# Fitting a minibinder to a MerR regulator from Bacillales

A phenylalanine on a short loop, followed by a proline and a glutamate, was the landmark of this site on the DNA-binding transcriptional MerR regulator from Bacillales. The binder facing it was a 65-residue helical miniprotein. Nothing here was made or assayed, so all structures and outcomes are computed predictions.

Target sequence: MMTTESTFTIKQTADQTGVSKDTIRYYEKIALLPRADRQDNGHRIYRQKDIDTIQLITCMKKTGMSLEEMRPFLAVPTDTDPAEFPELVESLKSHRENVISQISSLQKVVDFIDMKLEKGKYRLD

Starting binder: SPDAEFYRRGLRRIIRILLNAPSAAEMARELQELLREVLREHPGQDTPGVRAIVEILRRNIRILS

Backbone model:
Amino acid sequence: MMTTESTFTIKQTADQTGVSKDTIRYYEKIALLPRADRQDNGHRIYRQKDIDTIQLITCMKKTGMSLEEMRPFLAVPTDTDPAEFPELVESLKSHRENVISQISSLQKVVDFIDMKLEKGKYRLD
Amino acid sequence: SPDAEFYRRGLRRIIRILLNAPSAAEMARELQELLREVLREHPGQDTPGVRAIVEILRRNIRILS
Repeated sequence: MMTTESTFTIKQTADQTGVSKDTIRYYEKIALLPRADRQDNGHRIYRQKDIDTIQLITCMKKTGMSLEEMRPFLAVPTDTDPAEFPELVESLKSHRENVISQISSLQKVVDFIDMKLEKGKYRLD
Repeated sequence: SPDAEFYRRGLRRIIRILLNAPSAAEMARELQELLREVLREHPGQDTPGVRAIVEILRRNIRILS
């Protein structure tokens, strides 16, 4: 198959995604991205699909997903509606519940700190 | 269409492998087996759905290798 799509250097890819070159190399190392194709001079080549993948990783990383939780989502084309795949929907629902649980735990920490600050306010020496 | 249906079924199989296989090595082995099945049944890769599934399989096998 002849490729007609634009190609990007690692620097251009970093600039477009807001992710450092070292992070892009790391994603290749830990198997979140395929190993980059190489130009004749040995320089890495990235395509729009790679940029899209990096942007999706960035988004999902903010939600606290692990590599293994991300992998099925990274495998599907970015124009795929996850709602068409019950397995992906269930994975999202499970992760949502985990995040809700984390919010509850963090709120308890905030409440404890608030209690300590209020006691300190009223305990003058 | 039959091609769109093939594509959706193939993608569901890939998703199930990635969700359920116990290790990256097992994921790769199962994806390779699925790739061999698809190529055997569609040796010319004559439709967009078949070509898309083959490309998705090859990409994920590369990631895991």

At the start, binder helix 1 lay along the target's P72, V76, F85, E87 and L88. Helix 3 reached target P77 and a second patch around P34 and D50. Each candidate was built on the best design so far, the incumbent, and compared with it.

## 1. L19->Y

L19->Y, in helix 1, was predicted to bind far better. Leucine had rested against target P72 and E87. Tyrosine kept both, reached L88 and S91, and hydrogen-bonded to S91, so a longer ring with a polar tip seemed to suit this partly polar edge. Elsewhere, binder R8 settled against target F85. This candidate became the incumbent.

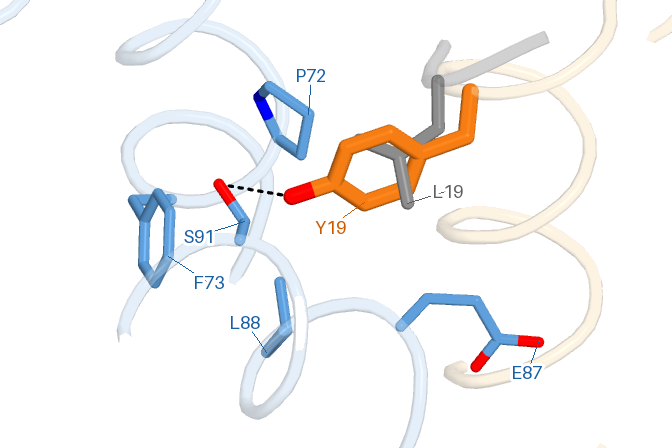
L19->Y beside target P72, E87, L88 and S91, with the old side chain gray, the new one orange and target residues blue. Throughout, dashed lines are the polar contacts of just the one model drawn; the text follows the consensus of the predictions, so the two can differ.

## 2. Q45->G

With Q45->G, in a binder loop, computed binding went down sharply. Neither residue made lasting contact with the target, so the interface offered no explanation. Glycine may have loosened the loop. Q45 stayed.

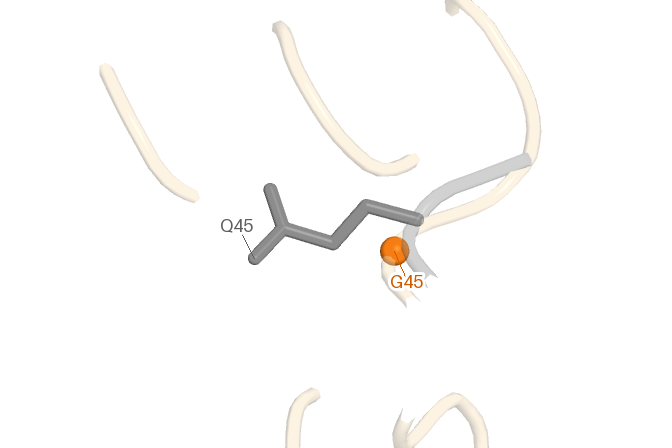
Q45->G, with no target residue near enough to draw.

## 3. A28->R and I56->V

The pair A28->R and I56->V ranked higher. Position 28, in helix 2, stayed clear of the target, while valine in helix 3 sat against target P77 as isoleucine had. Binder R12 gained packing on target E87, and binder L64 left target R71. These shifts did not clearly explain the gain, and neither swap could be credited alone. Both were carried forward.

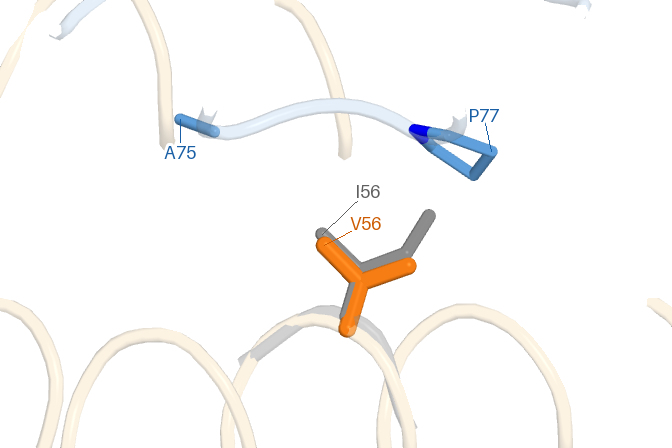
I56->V next to target A75 and P77.

## 4. V56->E

V56->E underperformed badly in silico. Valine had given target P77 a nonpolar partner, whereas the glutamate version had no reliable docked arrangement. Pressing a charge against a proline ring was probably costly, and the swap was dropped.

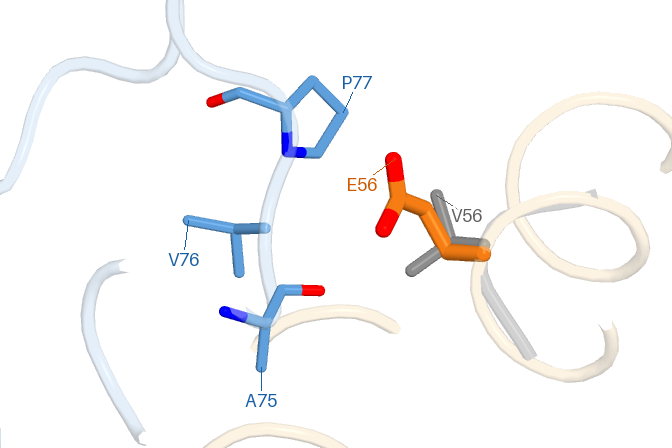
V56->E overlaid on the earlier pose, near target A75, V76 and P77.

## 5. R8->I and L11->E

Together, R8->I and L11->E in helix 1 were predicted to diminish binding severely. Both original residues had touched target F85, and L11 also covered V76. The candidate could not be placed with confidence. A carboxylate on that greasy patch was a plausible cause, though the two effects were not separable. Neither swap was kept.

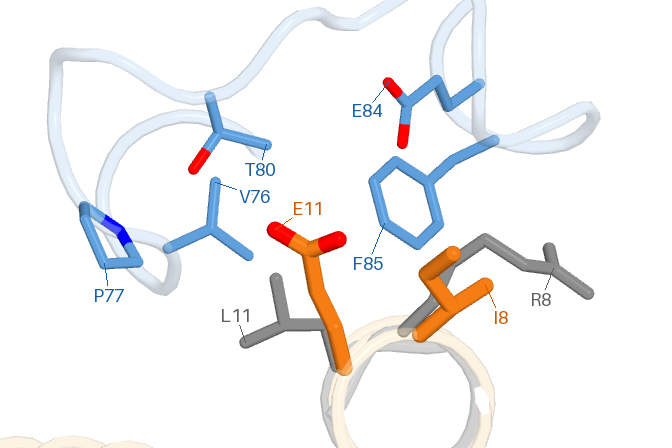
R8->I and L11->E laid onto the earlier pose, around target V76, E84 and F85.

## 6. R12->N and R59->Y

Combining R12->N with R59->Y gave a candidate that ranked far lower. In helix 1, R12 had lain along target F85, P86 and E87, forming a salt bridge with E87. In helix 3, R59 had paired with target D50 and hydrogen-bonded to T53. Neither replacement could supply a positive charge, and no convincing complex emerged. Both arginines stayed.

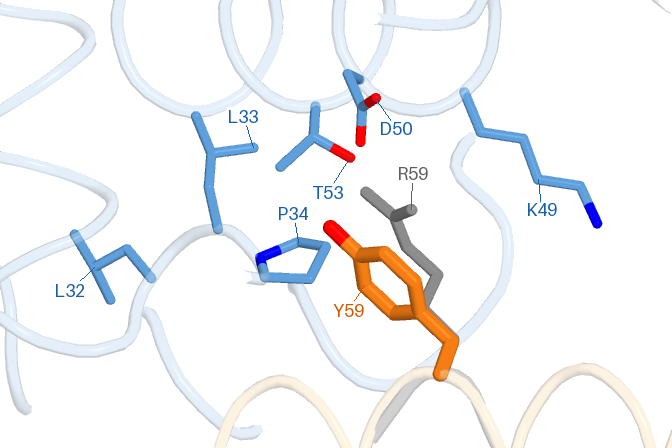
R59->Y superimposed on the earlier pose, near target P34, K49, D50 and T53.

## 7. R12->Q and I15->V

Computed binding fell steeply with R12->Q and I15->V, both in helix 1. I15 had been nestled among target V76, F85, E87 and L88. Valine offered one carbon less to fill that space, and glutamine could not replace the salt bridge to E87. The binding mode became uncertain, possibly through either change, and the incumbent stood.

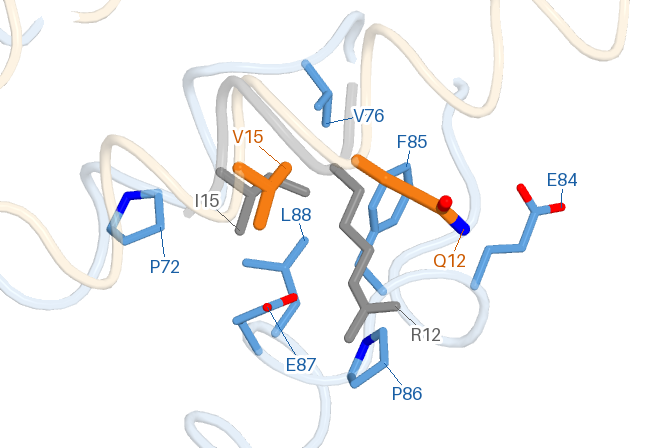
R12->Q and I15->V facing target V76, F85, P86, E87 and L88.

## 8. R8->V

On its own, R8->V was predicted to bind much worse. Arginine had leaned on target F85, and with valine there was no dependable pose. A short, branched side chain may have failed to reach the ring or weakened helix 1. Either might also have applied to the isoleucine in candidate 5. R8 was retained.

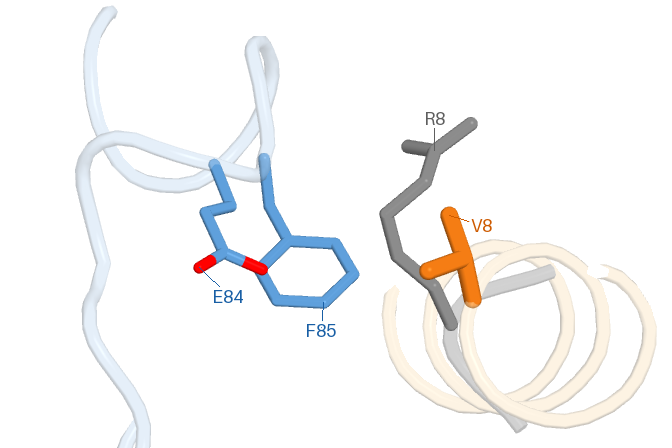
R8->V placed on the earlier pose, beside target E84 and F85.

## 9. L18->G

L18->G, in helix 1, ranked lower. Leucine had covered target R71 and P72, while glycine made no sustained contact. Neighboring binder Y19 also lost its packing on target L88. Removing the side chain probably left this surface bare and made the helix more flexible, and the swap was discarded.

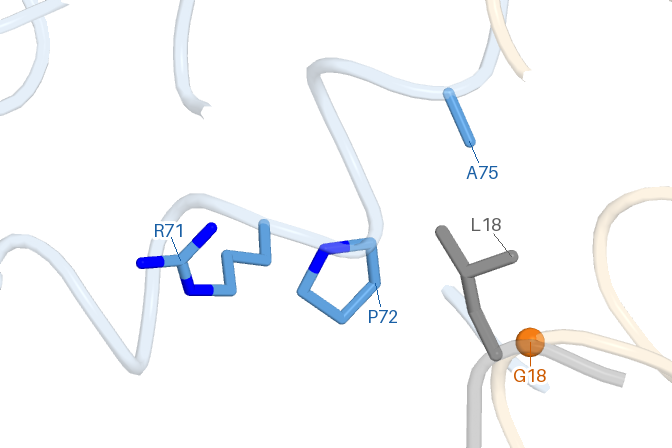
L18->G opposite target R71, P72 and A75.

## 10. R59->H

R59->H was predicted to diminish binding. Arginine had packed against target P34 while bonding to D50 and T53, but histidine only grazed P34 and K49. The salt bridge from binder E55 to target K49 disappeared too. Histidine, shorter and mostly neutral, was apparently unable to sustain this polar network, so R59 remained.

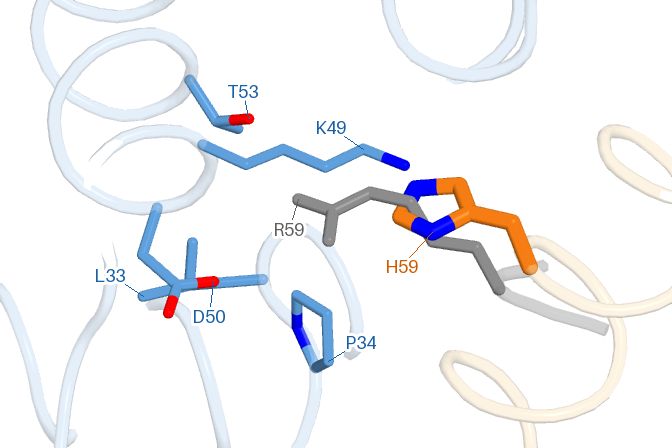
R59->H among target P34, K49, D50 and T53.

## 11. R16->Y and L18->V

The helix 1 swaps R16->Y and L18->V underperformed in silico. R16 had formed a second salt bridge to target E87, which tyrosine merely brushed. Valine kept target R71 and P72 and added A75, but binder Y19 lost both L88 and its hydrogen bond to S91. The missing charge was a likely contributor, though it was not isolated. Neither swap survived.

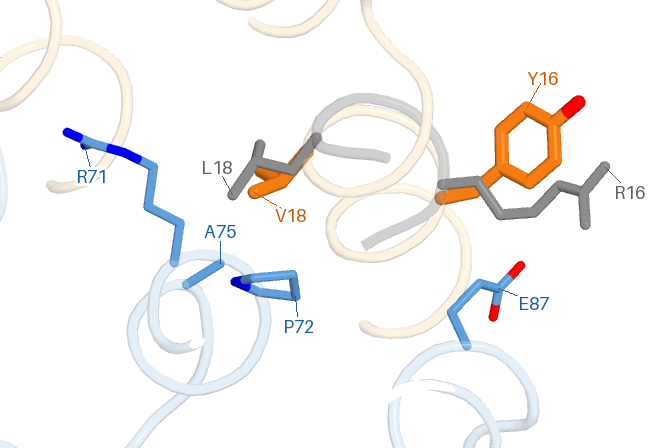
R16->Y and L18->V with target R71, P72, A75 and E87.

## 12. V56->M

V56->M sent computed binding far down. Methionine still touched target P77, but over in helix 1, R12 lost target P86 and E87, salt bridge included. The longer side chain may have nudged the whole binder out of position. Valine stayed.

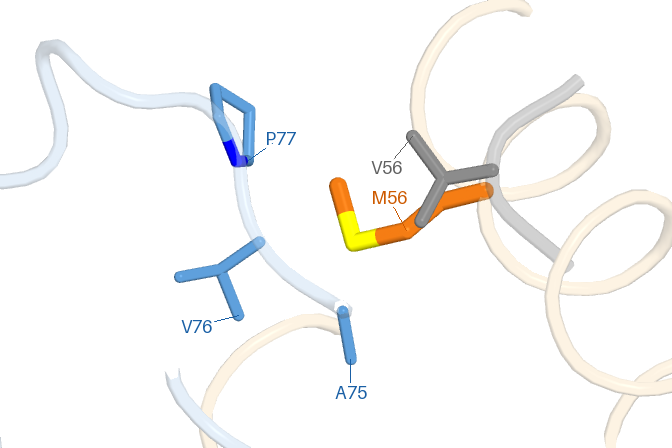
V56->M alongside target A75, V76 and P77.

## 13. R12->V

The single swap R12->V ranked far lower. Valine had neither the length to follow arginine along target F85 and P86 nor the charge to pair with E87, and no trustworthy pose was found. Replacing R12 alone could thus be enough for a result like those of candidates 6 and 7. The incumbent was unchanged.

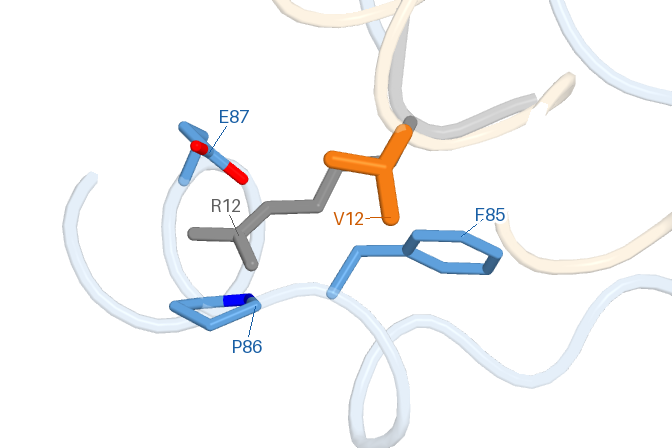
R12->V overlaid on the earlier pose, by target F85, P86 and E87.

## 14. R59->H and R62->A

With R59->H and R62->A in helix 3, the candidate was predicted to bind worse. Histidine kept only target P34. R62 had touched P34, hydrogen-bonded to the R35 backbone and formed a salt bridge with D37, all of which alanine gave up. Since R59->H had already ranked lower alone, the cost of losing R62 remained unclear. Both swaps were set aside.

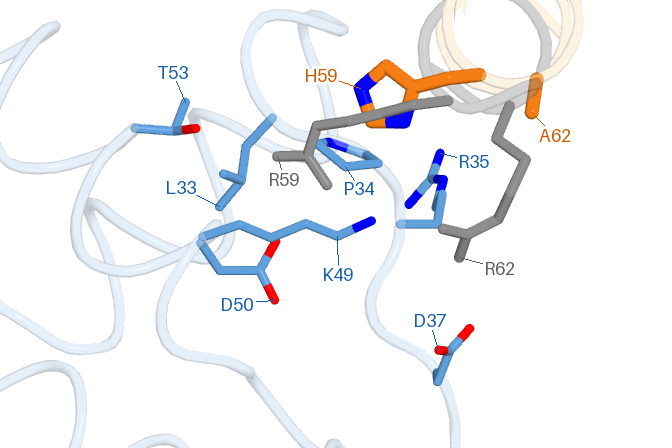
R59->H and R62->A near target P34, R35, D37, D50 and T53.

## 15. L11->Y and R12->Y

L11->Y with R12->Y underperformed by a wide margin in silico, and its placement on the target was doubtful. Tyrosine may have been too bulky where leucine had fitted against target V76 and F85. However, the loss of R12 and its salt bridge to target E87 could have sufficed. Neither was adopted.

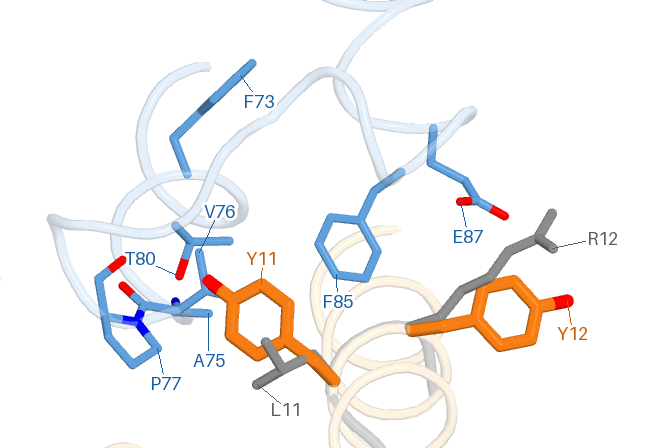
L11->Y and R12->Y laid onto the earlier pose, around target V76, F85 and E87.

## 16. V56->L

V56->L was predicted to bind far worse. Leucine still met target P77, and the only contact lost was the salt bridge from binder E55 to target K49, which hardly explained so large a drop. Shape may have mattered: valine and isoleucine branch next to the backbone, unlike leucine, methionine and glutamate. V56 was kept.

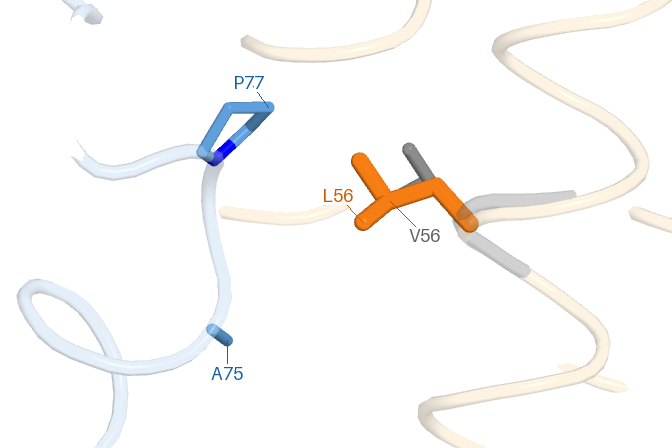
V56->L near target A75 and P77, with the old binder laid onto the new pose.

## 17. L18->Y

L18->Y was predicted to boost binding. Tyrosine held on to target R71 and P72 and extended to A75, although binder I63 lost touch with target L32. Valine had also reached A75 in candidate 11, so the gain may have owed more to a broad ring lying against the arginine and proline. This swap was carried forward.

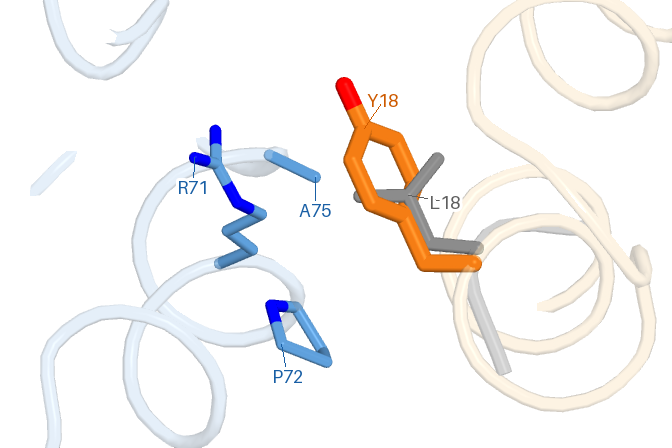
L18->Y against target R71, P72 and A75.

## The final design

Candidate 17 was the best overall, carrying L18->Y, L19->Y, A28->R and I56->V. It ranked far higher than the starting binder, and its interface was predicted with confidence.

Final binder: SPDAEFYRRGLRRIIRIYYNAPSAAEMRRELQELLREVLREHPGQDTPGVRAIVEVLRRNIRILS

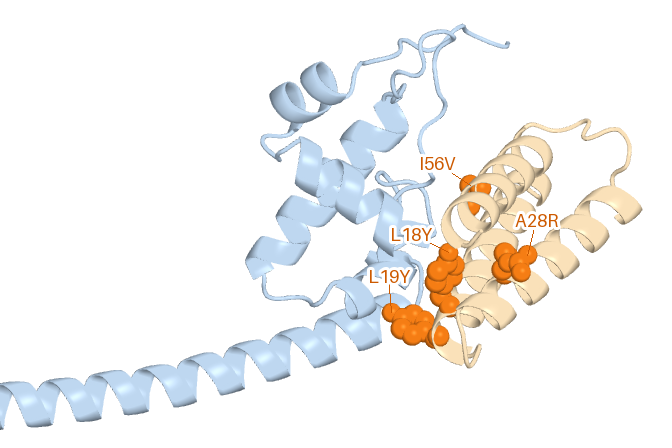
The whole final complex, with the target pale blue, the binder pale orange and side chains that differ from the start as orange spheres.

## What this target wants from a binder

On helix 1, the predictions favored tyrosines at binder positions 18 and 19, covering target R71, P72, A75 and L88. Y19 no longer bonded to S91 in the final model, so its packing may have been the more durable benefit. Long arginines were preferred at position 8, against target F85, and at position 12, paired with E87. L11 and I15 supplied the nonpolar center over target V76 and F85, and R16 added a second bridge to E87, though these three were only changed alongside other swaps.

On helix 3, the predictions favored a compact, beta-branched residue at position 56 against target P77, and arginine at 59 for target D50 and T53. Binder E55, N60, R62 and I63 completed the modelled interface at target K49, A75, D37 and P34, respectively.

The changes to avoid, by these predictions, were replacing the arginines at 8, 12 or 59, putting glutamate, methionine or leucine at 56, and introducing glycine at 18 or in the loop at 45.